Scientist: The target is a Bacillota Mga helix-turn-helix domain-containing protein, possibly just one domain of it: MYYLGVPNMAQKGMKMVNTQLLKKKIKSSGLKMKYLAKKLGISQYGLSLKIDGVNEFKASEIKIISQELKIGPEEKEIIFFT

The starting design is an antibody Fv: VH: QVQLVQSGAEVKKPGSSVKVSCKASGGTSSDLLISWVRQAPGQGLEWMGWIFLHDGDPNYAQKFQGRVIITADESSNTAYMELNSLKSEDTAVYYCAKLEVVRLNGGGPGHTLIFDIWGQGTMVTVSS VL: DIVLTQTPLSLPVSLGDQASISCRSSQSLLASNGDNLLHWYLQKPGQSPKLLIYKNFNRGSGVPDRFSGSGSGTDFTLKISRVEAEDLGVYFCSQSLSVNSLTFGAGTKLELK

How does it sit?

Colleague: Each chain is numbered sequentially, and I label antibody residues heavy or light; all others are the target's. Heavy CDR-H2 lies across helical residues Leu21, Lys24, Lys25, Glu74, Glu75 and Ile78. CDR-H3 runs from Glu74 past Glu77 and Ile78 to Phe81 and Thr82 in the terminal loop, and light Val99 also touches Ile78. The structures are computer models, and every outcome is a prediction drawn from them.

Scientist: What do heavy His54Val and Leu99Ala do? The CDR-H2 histidine packs against Glu75 and hydrogen-bonds to it and the Lys70 backbone; the CDR-H3 leucine grazes Glu74.

Colleague: Predicted affinity is far lower, and no reliable pose emerges. Valine cannot make those side-chain hydrogen bonds and alanine may leave CDR-H3 less supported, but either could be responsible.

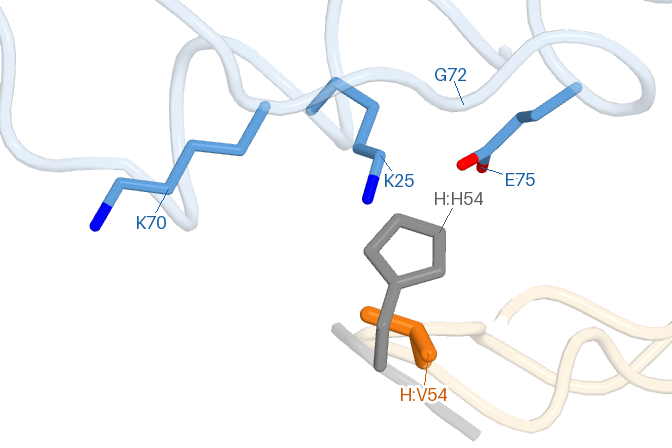
Heavy His54Val near target Lys70 and Glu75, with the old side chain gray, the new one orange and target residues blue. Dashes in these pictures mark polar contacts in a single prediction; the description keeps to bonds found in a majority of the models.

Scientist: What about heavy Asp55Ser and Arg103Lys? The aspartate forms a salt bridge with Lys25 but lies near Glu75, and the arginine pairs with Glu77.

Colleague: They are predicted to boost binding, and this becomes the working design. Heavy Lys103 keeps its salt bridge, while heavy Ser55 only brushes Lys25 and Glu75. Heavy Asp57 takes over the Lys25 pairing, itself near Glu75, and heavy His54 loses its Glu75 hydrogen bond. Removing one acid beside Glu75 plausibly eases repulsion, though neither mutation is isolated.

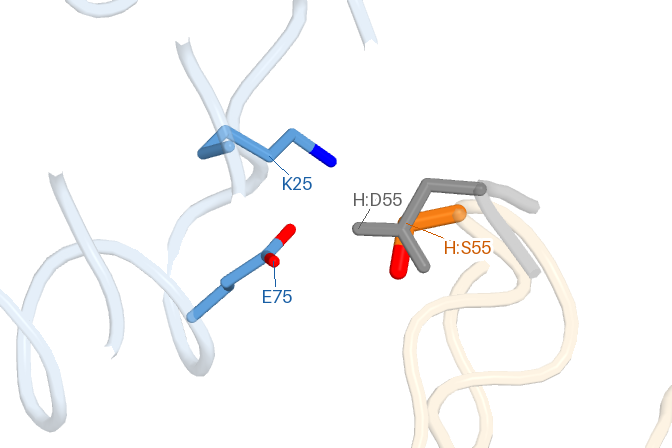
Heavy Asp55Ser with target Lys25 and Glu75.

Scientist: Suppose heavy Ser55Asp replaces that lightly touching serine, together with light Val99Pro, where the CDR-L3 valine rests on Ile78?

Colleague: Computed binding goes down sharply, with no trustworthy placement. The acid may renew the repulsion, but the starting design sits on the target with it, so proline distorting CDR-L3 is also a suspect.

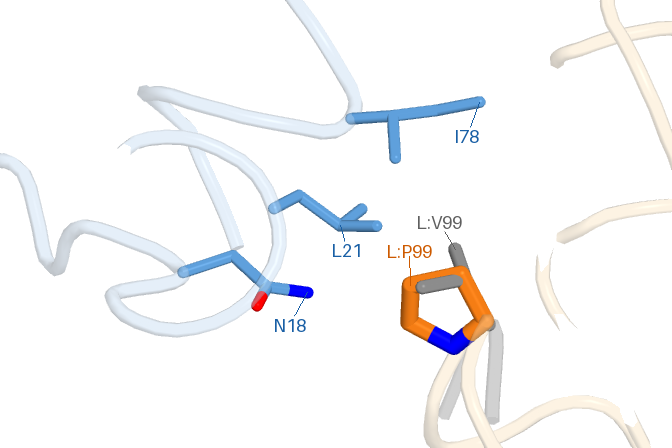
Light Val99Pro with target Asn18, Leu21 and Ile78.

Scientist: And heavy Asn59Tyr with Pro109Ile? The asparagine just reaches Leu21, and the proline just reaches Phe81.

Colleague: That is expected to hurt. The tyrosine hydrogen-bonds to Gln20 and packs against Leu21, and the isoleucine meets Lys15. These added contacts don't explain the decline, and both mutations are dropped.

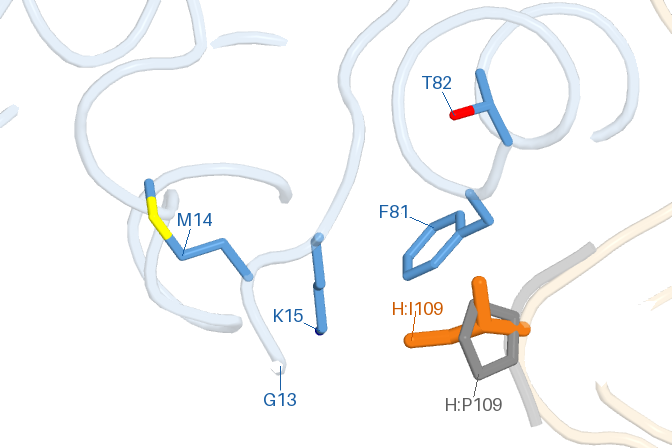
Heavy Pro109Ile with target Met14, Lys15 and Phe81.

Scientist: How about heavy Ser55Trp and Pro109Met? The serine skims Lys25 and Glu75, and the proline skims Phe81.

Colleague: The pair is predicted to impair binding severely, leaving the complex without a dependable pose. Tryptophan may be too bulky between those charged side chains, and losing proline may loosen CDR-H3.

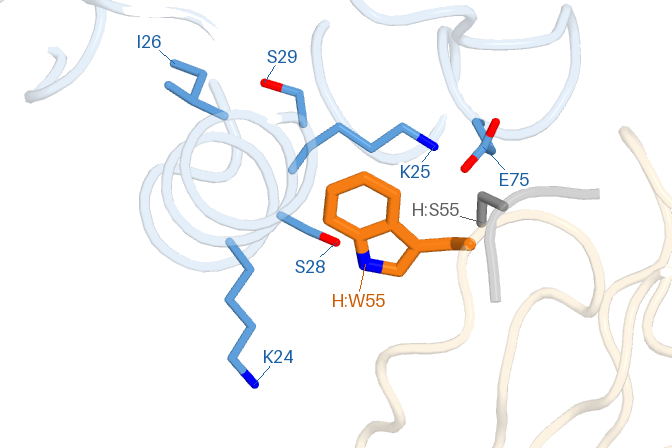
Heavy Ser55Trp with target Lys24, Lys25 and Glu75.

Scientist: What happens with heavy His54Asp and His111Gly? The first now only grazes Lys70; the second, in CDR-H3, packs against Ile78 and Thr82 and hydrogen-bonds to the Phe81 backbone.

Colleague: Predicted affinity is lower, and the antibody sits differently. The aspartate finds no lasting partner, and the glycine backbone hydrogen-bonds to Tyr45. Losing the ring at heavy 111 probably removes an anchor, although another acid near Glu75 could contribute.

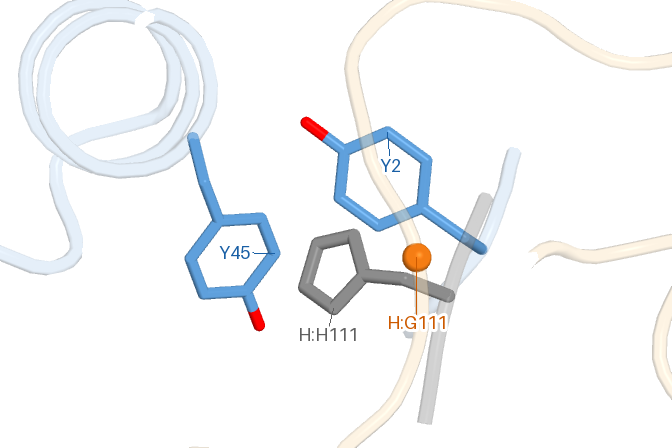
Heavy His111Gly with target Tyr2 and Tyr45, the old binder laid onto the new pose.

Scientist: Take heavy Asp57Met and Leu113Glu. The aspartate pairs with Lys25 and hydrogen-bonds to Ser28, close to Glu75; the CDR-H3 leucine brushes Ile78.

Colleague: These are predicted to diminish binding. Methionine lies against Lys24 and Lys25 without those polar bonds, glutamate still only brushes Ile78, and heavy His111 gains a hydrogen bond to the Glu77 backbone. A charge beside hydrophobic Ile78, on an acidic helix, may be the cost, so this doesn't show that heavy 57 needs an acid.

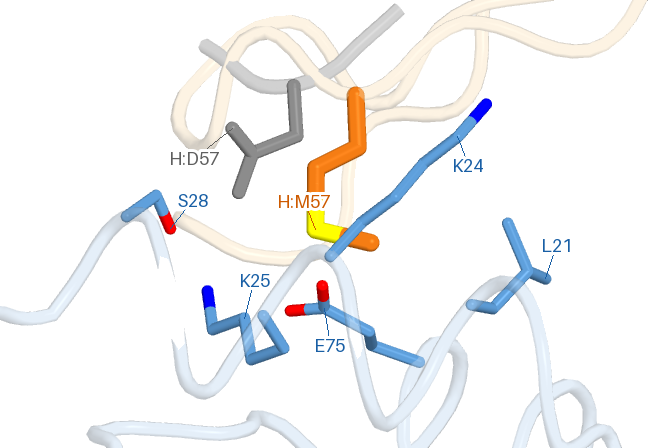
Heavy Asp57Met with target Lys24, Lys25, Ser28 and Glu75.

Scientist: What of heavy Pro58Ile and Glu100Ile? The proline's backbone hydrogen-bonds to Lys24, and the CDR-H3 glutamate makes marginal contact with Glu74.

Colleague: Computed binding falls steeply, and no convincing pose remains. Two branched hydrophobic residues might disturb the loops' shapes, but the contacts offer no clear explanation.

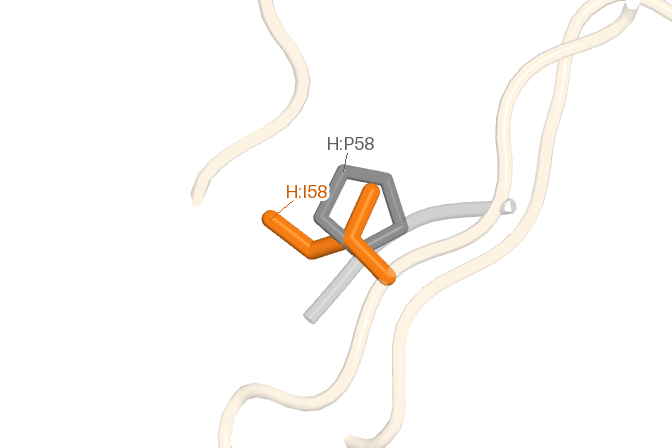
Heavy Pro58Ile, with no target residue close enough to draw.

Scientist: And heavy Leu99Pro with Val101Leu? The leucine grazes Glu74, while the valine packs against Glu74 and Ile78.

Colleague: They are expected to hurt badly, and the antibody has no settled position. Proline could bend the base of CDR-H3, or leucine could overfill the space that valine occupies against the helix.

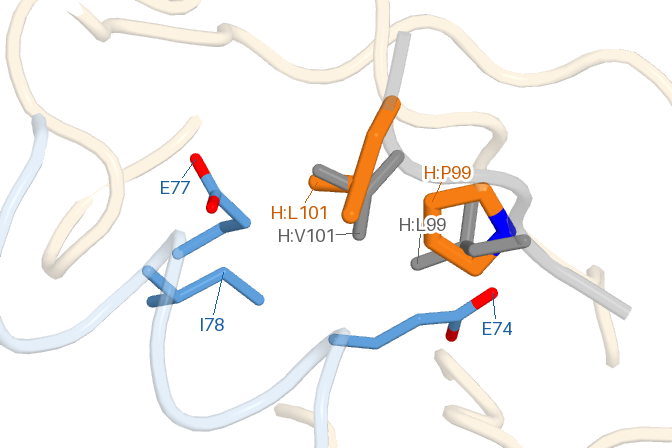
Heavy Val101Leu and Leu99Pro with target Glu74, Glu77 and Ile78.

Scientist: How do heavy Pro109Ser and His111Arg fare? The proline lightly touches Phe81; the histidine contacts Ile78, Thr82 and the Phe81 backbone.

Colleague: Computed binding goes down. Serine skims Met14 and Phe81. Arginine forms a salt bridge with Glu77, packs against Phe81 and bonds to it backbone to backbone, but gives up Ile78 and Thr82. Histidine's packing may be worth more than an exposed salt bridge, or the loop may miss proline's stiffness.

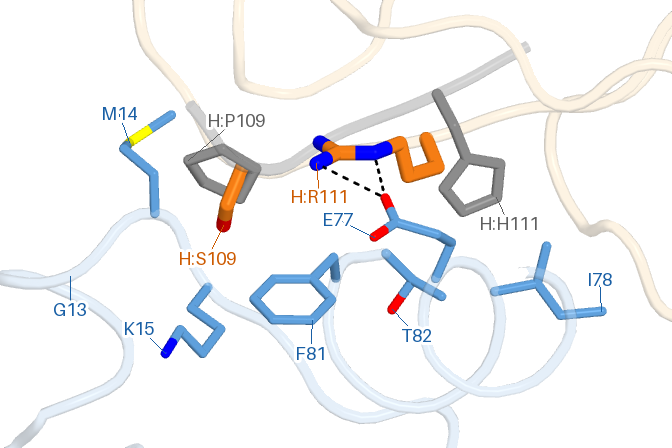
Heavy His111Arg and Pro109Ser with target Glu77, Ile78, Phe81 and Thr82.

Scientist: Consider heavy Ser55Arg and Leu113Pro, where the old residues make glancing contact with Lys25 and Glu75, and with Ile78, respectively.

Colleague: Predicted affinity is much lower, with no credible pose. Arginine might complement Glu75, but it is large and shares Lys25's charge. Proline could separately deform CDR-H3.

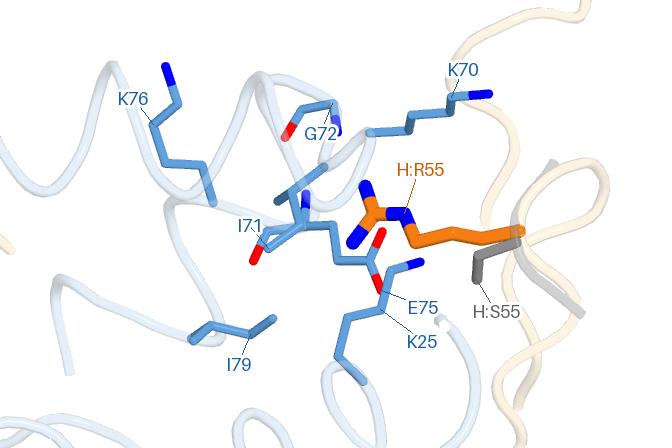
Heavy Ser55Arg with target Lys25 and Glu75, the variant laid onto the earlier design's pose.

Scientist: What about heavy Glu100Lys and Gly108Val? The glutamate just reaches Glu74, and the CDR-H3 glycine has no stable target contact.

Colleague: This is predicted to improve binding, and both join the working design. Lysine still only grazes Glu74, and valine has no consistent partner, so contacts say little. Reversing the charge near an acidic helix may help at a distance, and valine may restrain the loop.

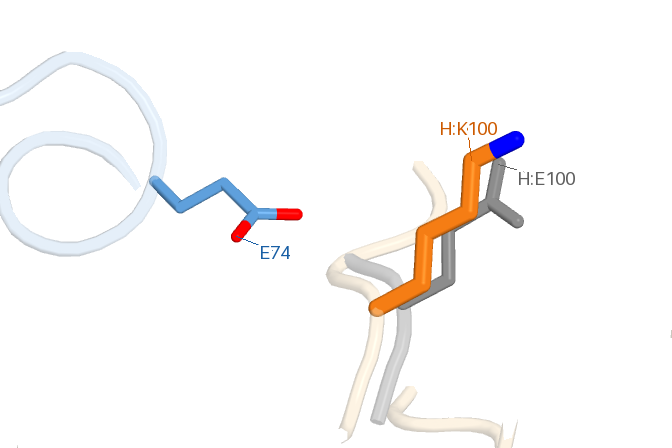
Heavy Glu100Lys with target Glu74.

Scientist: And heavy His54Lys with Asp57Tyr? In the working design, the histidine has no lasting contact and the aspartate rests against Lys24.

Colleague: Predicted affinity is higher, so both are carried forward. Tyrosine spans Lys24, Lys25 and Glu75 and hydrogen-bonds to Glu75, although heavy Phe52 loses its packing on Glu74. The lysine has no steady partner. Broader packing and a less negative CDR-H2 are both plausible reasons.

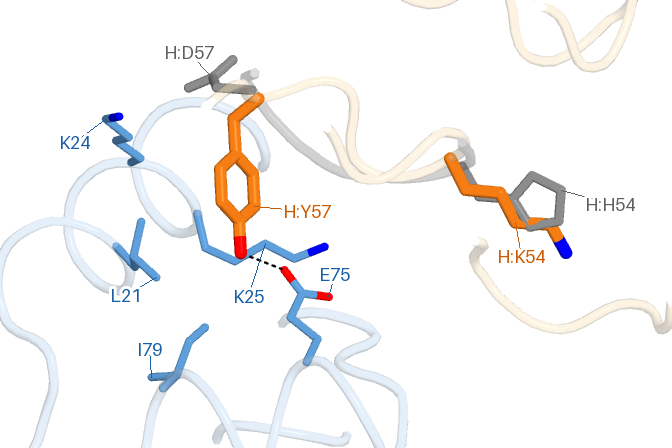
Heavy Asp57Tyr and His54Lys with target Lys24, Lys25 and Glu75.

Scientist: What comes of heavy Asp31Glu and light Val99Phe? The CDR-H1 aspartate lies near the like-charged Glu75, and the valine packs against Ile78.

Colleague: They are predicted to diminish binding greatly, and no pose is well supported. Glutamate keeps the unfavorable charge on a longer arm, and phenylalanine may crowd Ile78.

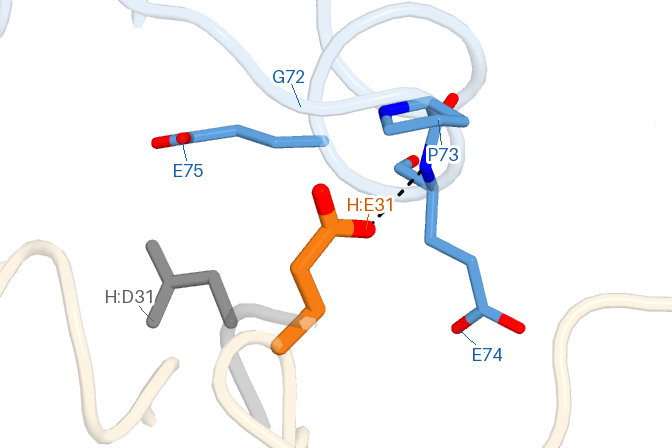
Heavy Asp31Glu with target Gly72, Glu74 and Glu75.

Scientist: How about heavy Phe52Val and Ser55Asp? The phenylalanine covers Glu75 and Ile78, and the serine now hydrogen-bonds to Lys25 and Glu75.

Colleague: Computed binding drops a long way, without a reliable pose. Valine probably leaves a gap where the ring lay, while aspartate would put an acid where serine bonds to Glu75.

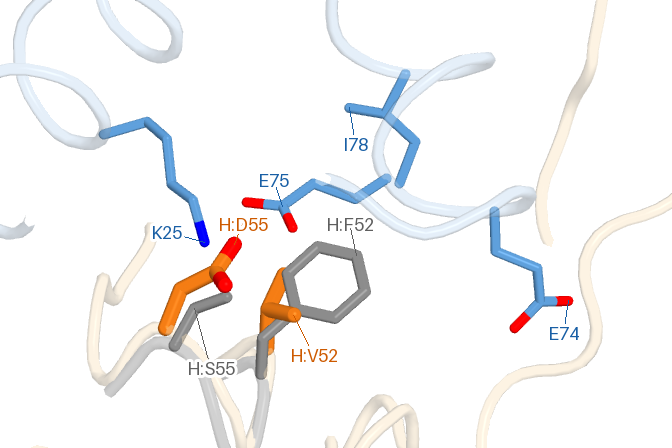
Heavy Ser55Asp and Phe52Val with target Lys25, Glu75 and Ile78, the variant laid onto the earlier design's pose.

Scientist: And heavy Tyr57Leu with Pro58Ser? The tyrosine lies on Lys24, Lys25 and Glu75 and hydrogen-bonds to Glu75; the proline's backbone bonds to Lys24.

Colleague: They are expected to help, and both are kept. Leucine loses the hydrogen bond but retains the packing and adds Leu21, while serine preserves the backbone bond. Heavy Phe52 regains Glu74, and heavy Ser55 loses its bond to Lys25. Leucine may fit better against Leu21 and the lysines' hydrocarbon stems, though the serine could share the credit.

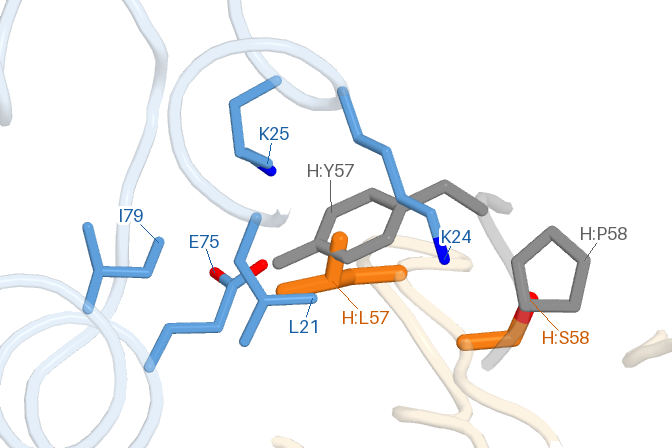
Heavy Tyr57Leu and Pro58Ser with target Leu21, Lys24, Lys25 and Glu75.

Scientist: Which design is best overall?

Colleague: That one, with far higher predicted affinity than the start and a confidently modeled interface. It carries heavy His54Lys, Asp55Ser, Asp57Leu, Pro58Ser, Glu100Lys, Arg103Lys and Gly108Val.

Its sequence is: VH: QVQLVQSGAEVKKPGSSVKVSCKASGGTSSDLLISWVRQAPGQGLEWMGWIFLKSGLSNYAQKFQGRVIITADESSNTAYMELNSLKSEDTAVYYCAKLKVVKLNGGVPGHTLIFDIWGQGTMVTVSS VL: DIVLTQTPLSLPVSLGDQASISCRSSQSLLASNGDNLLHWYLQKPGQSPKLLIYKNFNRGSGVPDRFSGSGSGTDFTLKISRVEAEDLGVYFCSQSLSVNSLTFGAGTKLELK

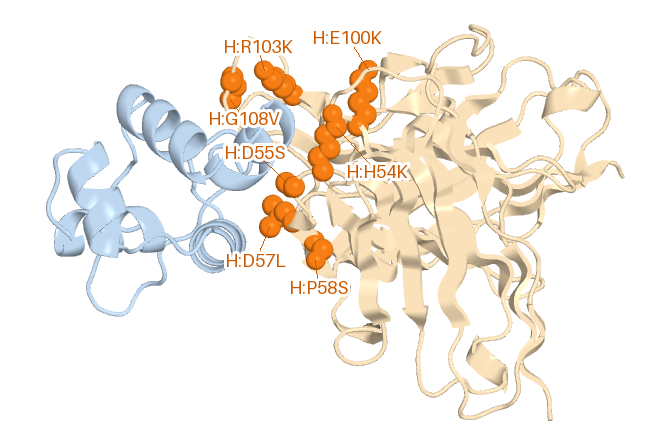
The final complex, target pale blue and binder pale orange, with side chains that differ from the start as orange spheres.

Scientist: So what does this target want from a binder?

Colleague: The predictions favor close packing around Leu21 and Ile78, with fewer acids facing Glu74 and Glu75. Heavy Trp50 and Leu57 cover Leu21, the leucine also lying along Lys24 and Lys25. Ile78 is met by the rings of heavy Phe52 and His111 and by compact valines at heavy 101 and light 99.

At heavy 55 they favor a small, neutral hydrogen-bonding residue for Glu75, and at heavy 54, 100 and 103, lysines near the acidic helix. Backbone hydrogen bonds hold the edges: heavy Ser58 to Lys24, heavy Gly110 to Phe81, and light Ser32 and Leu97 to Lys12. Heavy Val108 and Pro109 rest on Gly13 and Lys15.

Since mutations come in pairs, each individual preference is an inference. The predictions argue against acid or bulk at heavy 55, new prolines in CDR-H3 or CDR-L3, enlarging those two valines, and replacing heavy Phe52, Pro109 or His111.